User: A binder lying across a beta sheet has to displace water from a broad surface while accommodating the charged side chains on it. How does that play out for a helical minibinder against small ribosomal subunit protein bS6 from the PVC group?

The target sequence is MSATTVNKYKISLILDLRSSQDDAQTVIDDIKQVLTSIGAETSEVEDLGTREFARAADRRFAQGHYVHMWVTGPGNVPINLQDKLKHDKRVNRIFVEA

The starting binder is VRAAVRALMYAAALMTKDQKIAAITRIINDMTPEDDMSDAFDVHFITEAQLEDPGLTPTQRAQLEELHRQIVAKMKAIRAYEASQ

Structure prediction before any mutation:
């Protein structure tokens, strides 16, 4: 019994597109390339669009572009992905779950 | 609060569902109206992500639904405090 299983991850992202000329699809494509570079494969992407806190009354609160990605890859994907994206100003929040 | 929120966001993939619930609970309990809305937003974001898990037990779901109510209340308190400044 020696098989190392490929892990499945759900990645929840909040993108900040205000500080860049890139649209959401450009950022998503770049993240897919990062995932490939660390040995992961993206099986599905869900673009949830712009979301606001609670209700429209909080328009001054920073909004984000929400994305879910489902990926498979080795066990070090969460650490490596977060490390690769930690300086990317277009990625405001990243949350990786197994 | 800030450090705890960031630690949770970076370590969540290594945590069990119960560990995440416990961490969220402690962060919310420590949160005051003087905290930054962006940290409260992160806790709300994480809590909603947990509720999307189809593998939750009924107990875990009930815990997370209560935490969701609590973080919404904390966000309202923070907003009210900000408006008073």
């Amino acid at each position: 019994m020696s098989a190392t299983t490929v892990n499945k991850y759900k990645i929840s992202l909040i993108l900040d597109l205000r500080s860049s000329q890139d649209d959401a699809q450009t950022v998503i494509d770049d993240i897919k390339q990062v995932l490939t570079s660390i040995g992961a494969e993206t099986s599905e992407v869900e673009d949830l669009g712009t979301r606001e806190f609670a209700r429209a009354a909080d328009r001054r609160f920073a909004q984000g572009h929400y994305v879910h990605m489902w990926v498979t890859g080795p066990g070090n994907v969460p650490i490596n992905l977060q490390d690769k994206l930690k300086h990317d100003k277009r990625v405001n929040r990243i949350f990786v779950e197994a | 609060v800030r450090a705890a929120v960031r630690a949770l966001m970076y370590a969540a993939a290594l945590m069990t569902k119960d560990q995440k619930i416990a961490a969220i609970t402690r962060i919310i309990n420590d949160m005051t109206p003087e905290d930054d809305m962006s940290d409260a937003f992160d806790v709300h974001f994480i809590t909603e992500a947990q509720l999307e898990d189809p593998g939750l037990t009924p107990t875990q779901r009930a815990q997370l639904e209560e935490l969701h109510r609590q973080i919404v209340a904390k966000m309202k308190a923070i907003r009210a405090y900000e408006a008073s400044q």

Advisor: The binder's first and third helices meet a site where aromatic and aliphatic groups lie among lysine, arginine and glutamate. The structures and effects on binding discussed here are computed, so they are plausible estimates and not measurements. Each step makes a mutation in the incumbent, the best binder so far, and is compared with it.

User: Binder M9, in helix 1, has a backbone hydrogen bond with target Q82. What does M9D do?

Advisor: It comes out far behind in the prediction, and the binder has no reliable placement on the target. A backbone bond does not itself require methionine, so the likely cost lies in exchanging a flexible, nonpolar side chain for a short, charged one.

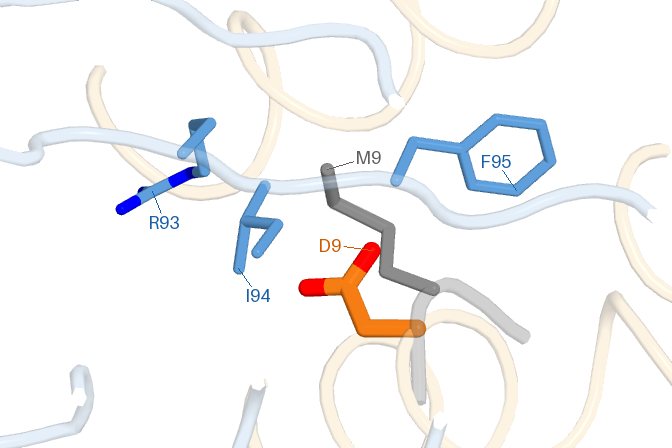
M9D is shown near target R93, I94 and F95, with the old side chain gray, the new one orange and target residues blue. Here and below, any dashes link polar atoms that lie close in one sampled model; the discussion ignores those that don't recur across predictions.

User: In helix 3, binder F45 rests against target S12, I14, Y66, R93 and F95. How does F45S fare?

Advisor: It is predicted to be strongly deleterious. No dependable complex emerges, presumably because a small, polar serine leaves most of the surface under the ring uncovered.

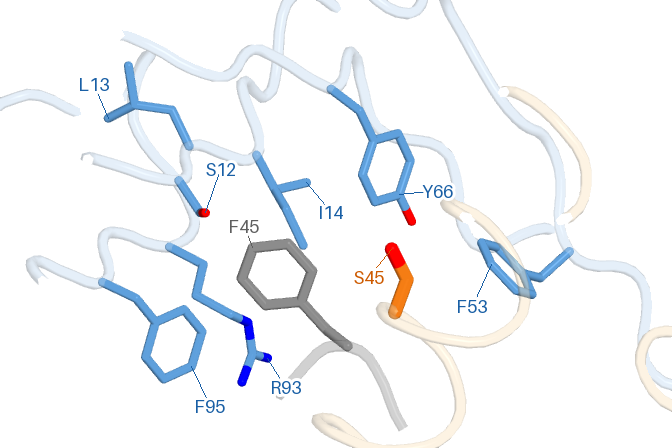
F45S is shown with target S12, I14, Y66, R93 and F95.

User: What about F45R, replacing the same ring on that patch?

Advisor: That is far inferior by the score, again with an uncertain binding position. Arginine is long, but it lacks the ring's shape and would probably bring positive charge close to target R93.

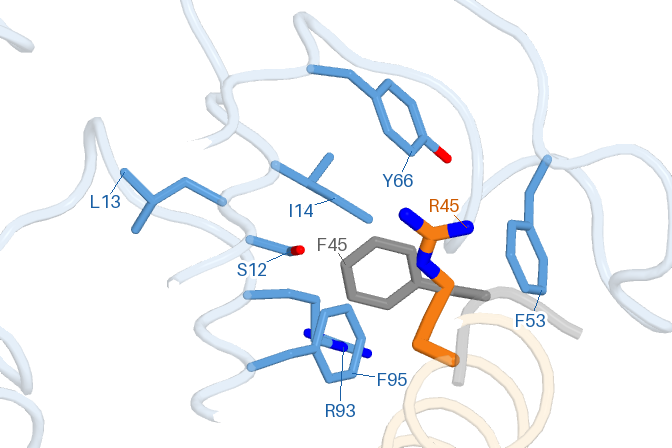
F45R appears among target I14, Y66, R93 and F95.

User: Next door, binder I46 touches target F95. What happens with I46A?

Advisor: It comes out ahead in the prediction and becomes the incumbent. Alanine still touches target F95, while binder M9, A13 and S38 gain contacts with target F95, Y9 and F61, respectively. Binder Q50 loses its hydrogen bond to target E97. The smaller side chain may let the helices settle more comfortably on the sheet.

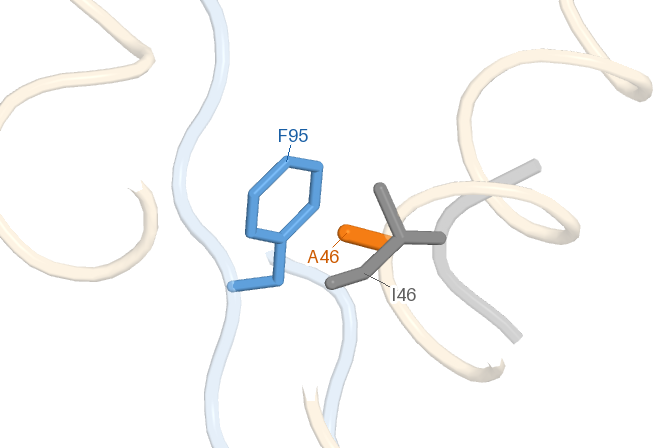
I46A is shown beside target F95.

User: With binder M9 now against target F95, how does M9W do?

Advisor: By the score it is much inferior, and the binder cannot be placed with confidence. Tryptophan's rigid rings may not fit where methionine can bend. Together with M9D, this suggests that both shape and nonpolar character matter here.

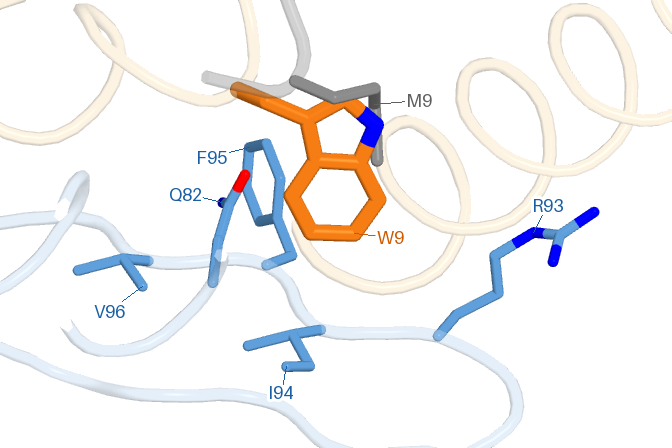
M9W is shown with target Q82, I94, F95 and V96.

User: Binder A49, in helix 3, also contacts target F95. What does A49V bring?

Advisor: This step is predicted to be beneficial, so the incumbent now carries I46A/A49V. Valine keeps the contact with target F95 and also reaches target S12, plausibly filling spare room with its added methyl groups. Binder Q50 regains its hydrogen bond to target E97, although binder A13 leaves target Y9 and binder F45 loses contact with target L13 and I94.

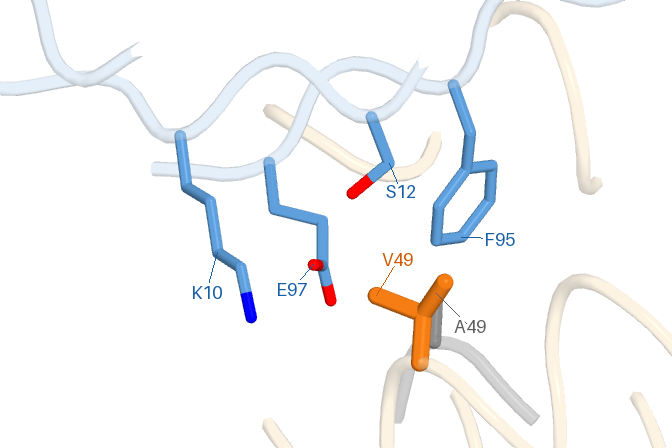
A49V appears with target K10, S12, F95 and E97.

User: In helix 1, binder A13 sits against target P78, V96 and E97, with a backbone-to-backbone hydrogen bond to V96. And A13L?

Advisor: The prediction puts it far behind. Leucine touches target P78 and E97 but loses both the packing and the backbone bond with V96. Binder S38 also parts from target F61, and binder E52 loses its salt bridge to target K10. Leucine's particular branched shape may push the backbone out of position.

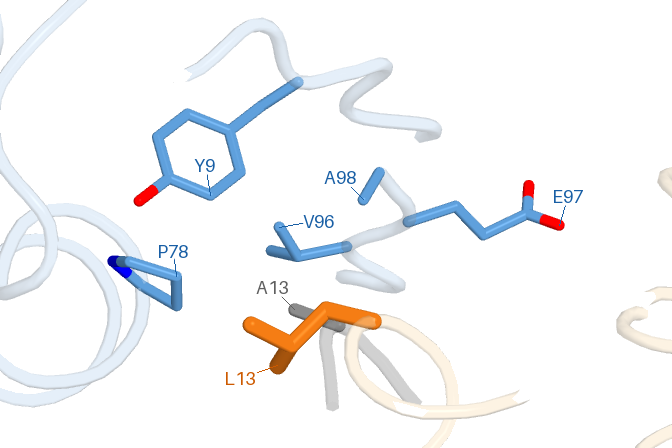
A13L is shown near target P78, V96 and E97.

User: Back at binder F45, which covers the sheet around target I14 and F95, what does F45E do?

Advisor: It is strongly deleterious in the prediction, leaving no trustworthy arrangement of the two chains. Burying a carboxylate means stripping away its water, a cost that nearby target R93 apparently cannot repay.

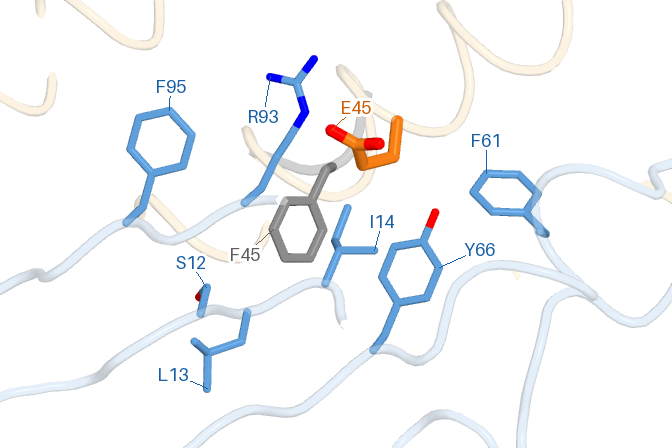
F45E is shown among target I14, F61, Y66, R93 and F95.

User: Binder A12, in helix 1, lies against target F95. How does A12L compare?

Advisor: It comes out well behind the incumbent, a large predicted loss, with no settled binding geometry. Alanine's methyl group probably occupies a tight space between helix and sheet that leucine would overfill.

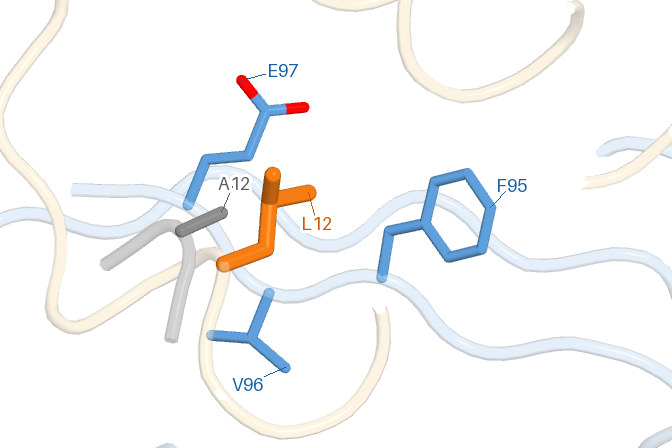
A12L appears beside target F95, V96 and E97.

User: Binder M37, in helix 3, contacts target loop residues D58 and F61. What about M37E?

Advisor: It is predicted to be neutral, and the incumbent stays. Glutamate only grazes target A56. Binder S38 and F41 lose contact with target F61, and binder M75 with target A57, which suggests that these loop contacts contribute little.

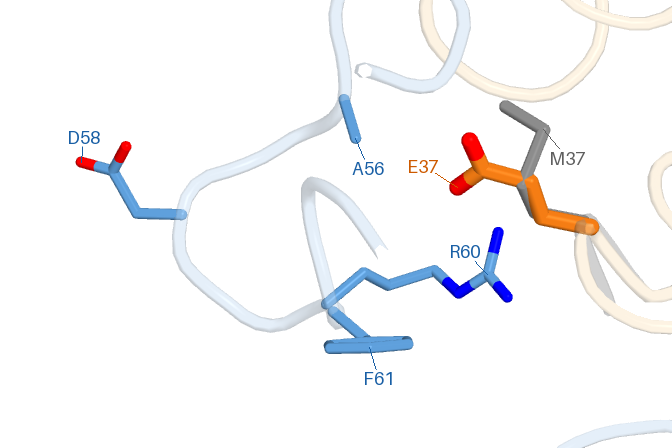
M37E is shown with target A56, D58, R60 and F61.

User: And F45D, in place of the ring that meets target S12, I14, Y66, R93 and F95?

Advisor: The variant is far inferior by the score, and its docking is uncertain. Serine, arginine, glutamate and aspartate all fare alike, so losing the large nonpolar ring is the simplest shared explanation. Whether another hydrophobic residue could serve is untested.

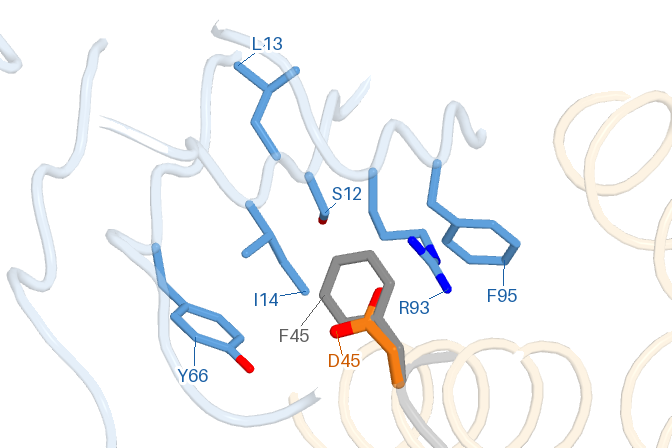
F45D, laid onto the earlier design's pose, is shown with target S12, I14, Y66, R93 and F95.

User: In helix 4, binder E82 forms a salt bridge with target R60 but lies near the like charge of target D58. What does E82D change?

Advisor: It comes out level in the prediction and is not kept. The shorter aspartate has no consistent target contact, so losing an attraction and a repulsion may roughly cancel. Elsewhere, binder S38 trades its contact with target F61 for a backbone hydrogen bond with target R93, binder F45 gains target L13, and binder E52 loses its salt bridge to target K10.

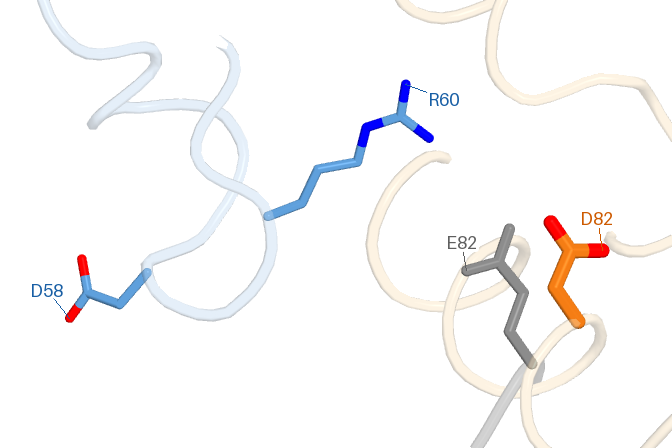
E82D appears with target D58 and R60.

User: Binder S38, in helix 3, touches target F61 and hydrogen-bonds to target R93. How does S38V fare?

Advisor: The predicted effect is strongly deleterious. Valine retains the contact with target F61, but it has no hydroxyl and the bond to R93 disappears. A branched, nonpolar group may be a poor neighbor for an arginine that has just lost a polar partner.

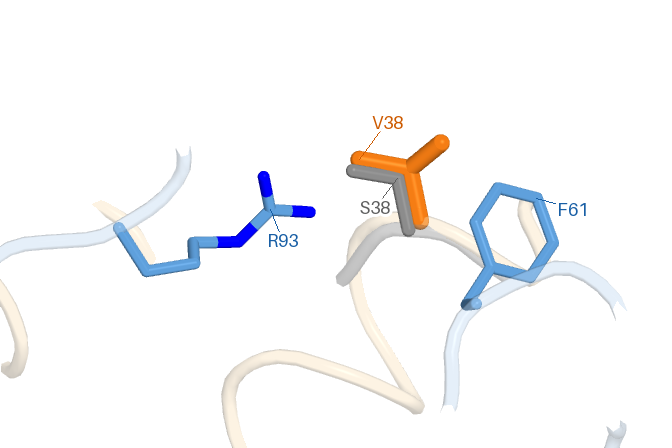
S38V is shown beside target F61 and R93.

User: Returning to binder M37, against target D58 and F61, what does M37R do?

Advisor: By the score it is about equal, so methionine stays. Arginine merely brushes target D58, with no salt bridge despite their opposite charges. Binder S38 leaves target F61, and binder E82 no longer engages target D58 or R60. Tolerance of either charge suggests that this position has access to water.

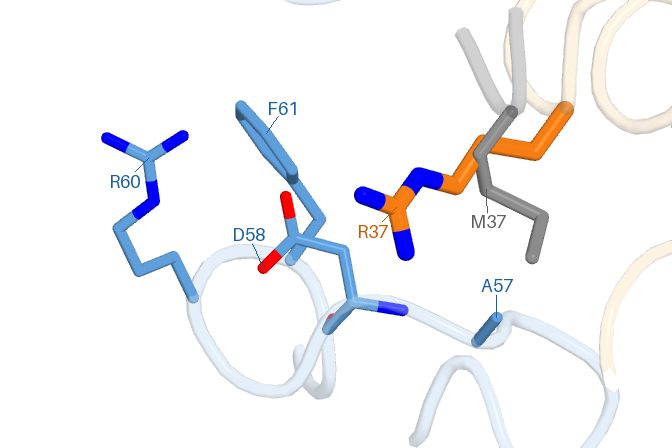
M37R appears near target A57, D58, R60 and F61.

User: Binder F41, in helix 3, lies against target I14, F61 and R93. What happens with F41M?

Advisor: The prediction is neutral, and the incumbent is unchanged. Methionine keeps only the contact with target R93. Binder A13 and F45 gain target Y9 and L13, respectively, while binder M37 and S38 lose target D58 and F61. The hydrogen bond from binder S38 to target R93 gives way to one involving the backbone. These adjustments may offset the missing ring.

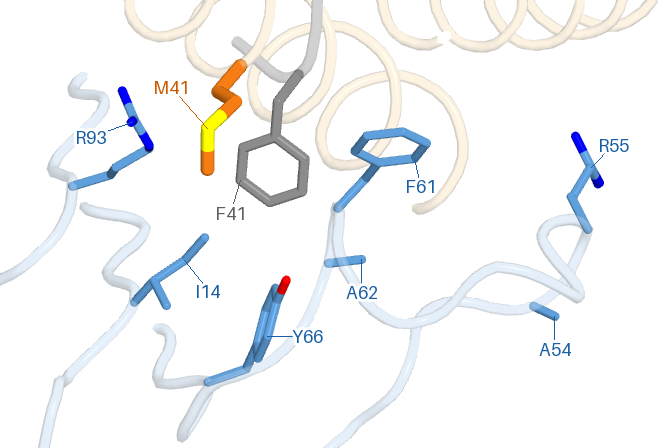
F41M is shown with target I14, F61, Y66 and R93.

User: Binder V72, in helix 4, has only a glancing contact with target A57. And V72I?

Advisor: It roughly ties in the prediction and is not carried forward. Isoleucine likewise just skims target A57, and binder S38 loses target F61. An extra carbon at the rim probably buries too little surface to matter.

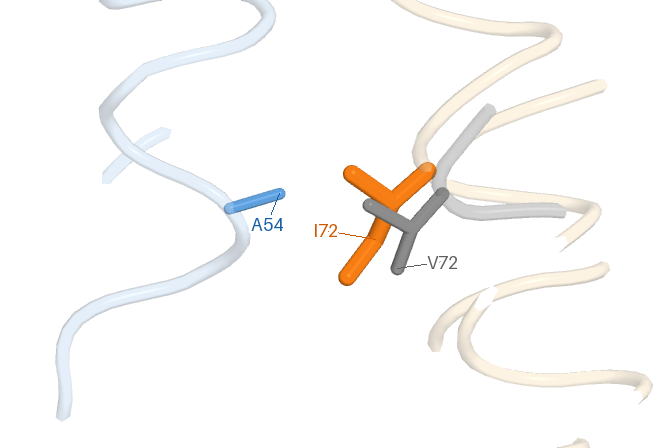
V72I is shown with target A54.

User: In helix 3, binder E52 makes a salt bridge with target K10 and a hydrogen bond to target H68. What does E52R do?

Advisor: It is inferior by a wide margin in the score. Both interactions vanish, and arginine sits near the positive charge of target R51. Binder Y10 gains contact with target Q82, while binder S38 and E82 move away from target F61 and D58, respectively. Since E82D loses the same salt bridge without a predicted penalty, repulsion or the missing hydrogen bond is the likelier cause.

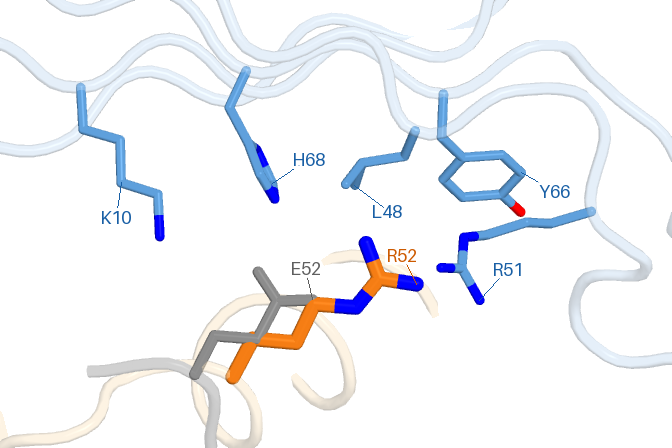
E52R appears among target K10, R51, Y66 and H68.

User: Binder A13 still contacts target P78, V96 and E97 and has its backbone bond to V96. How does A13F fare?

Advisor: It is superior by the score and joins the incumbent. Phenylalanine preserves all those interactions and also reaches target I79. Binder Y10 gains a backbone hydrogen bond with target Q82, while binder S38 loses target F61. The flat ring seems to fit without disturbing the backbone, so the contrast with leucine points to shape more than size.

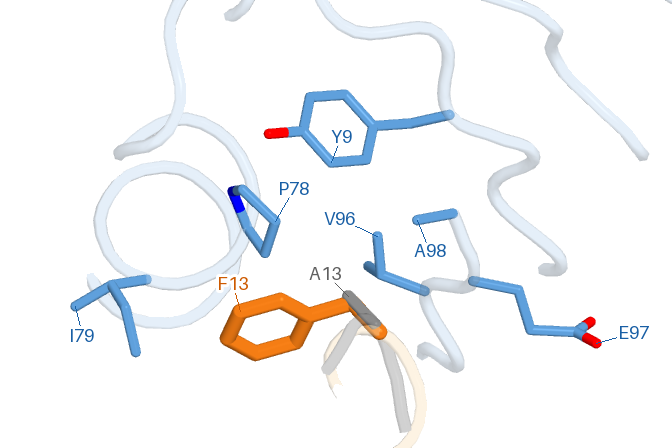
A13F is shown with target P78, I79, V96 and E97.

User: Which design is best overall?

Advisor: The one carrying A13F/I46A/A49V, which comes out far ahead of the start in the prediction and has a confidently modelled interface.

Its sequence is VRAAVRALMYAAFLMTKDQKIAAITRIINDMTPEDDMSDAFDVHFATEVQLEDPGLTPTQRAQLEELHRQIVAKMKAIRAYEASQ

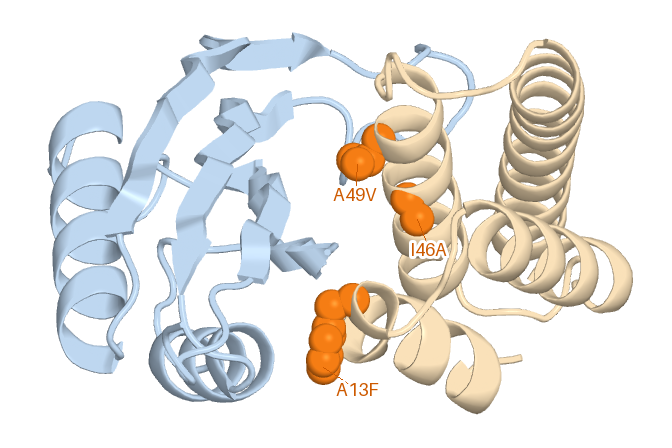
The whole final complex is shown with the target pale blue, the binder pale orange and the side chains that differ from the start as orange spheres.

User: What does this target want from a binder?

Advisor: The predictions favor a closely fitted nonpolar cover over the sheet around target I14 and F95. Binder F45 supplies the central ring, while flexible M9, small A12 and A46, and the slightly larger V49 surround target F95. At binder position 13, they favor a flat ring that reaches target P78 and I79 while preserving the backbone bond to V96.

Around this core, the favored design supplies polar partners: binder S38 and D42 for target R93, binder K20 and Q50 for target E97, and binder E52 for target R51 and H68. Of these, only S38 and E52 are probed by mutation. Binder positions 37, 41, 72 and 82 tolerate the substitutions tried, without gain.

The predictions argue against polar or charged replacements for binder F45, aspartate or tryptophan at position 9, leucine at 12 or 13, valine at 38, and a positive charge at 52.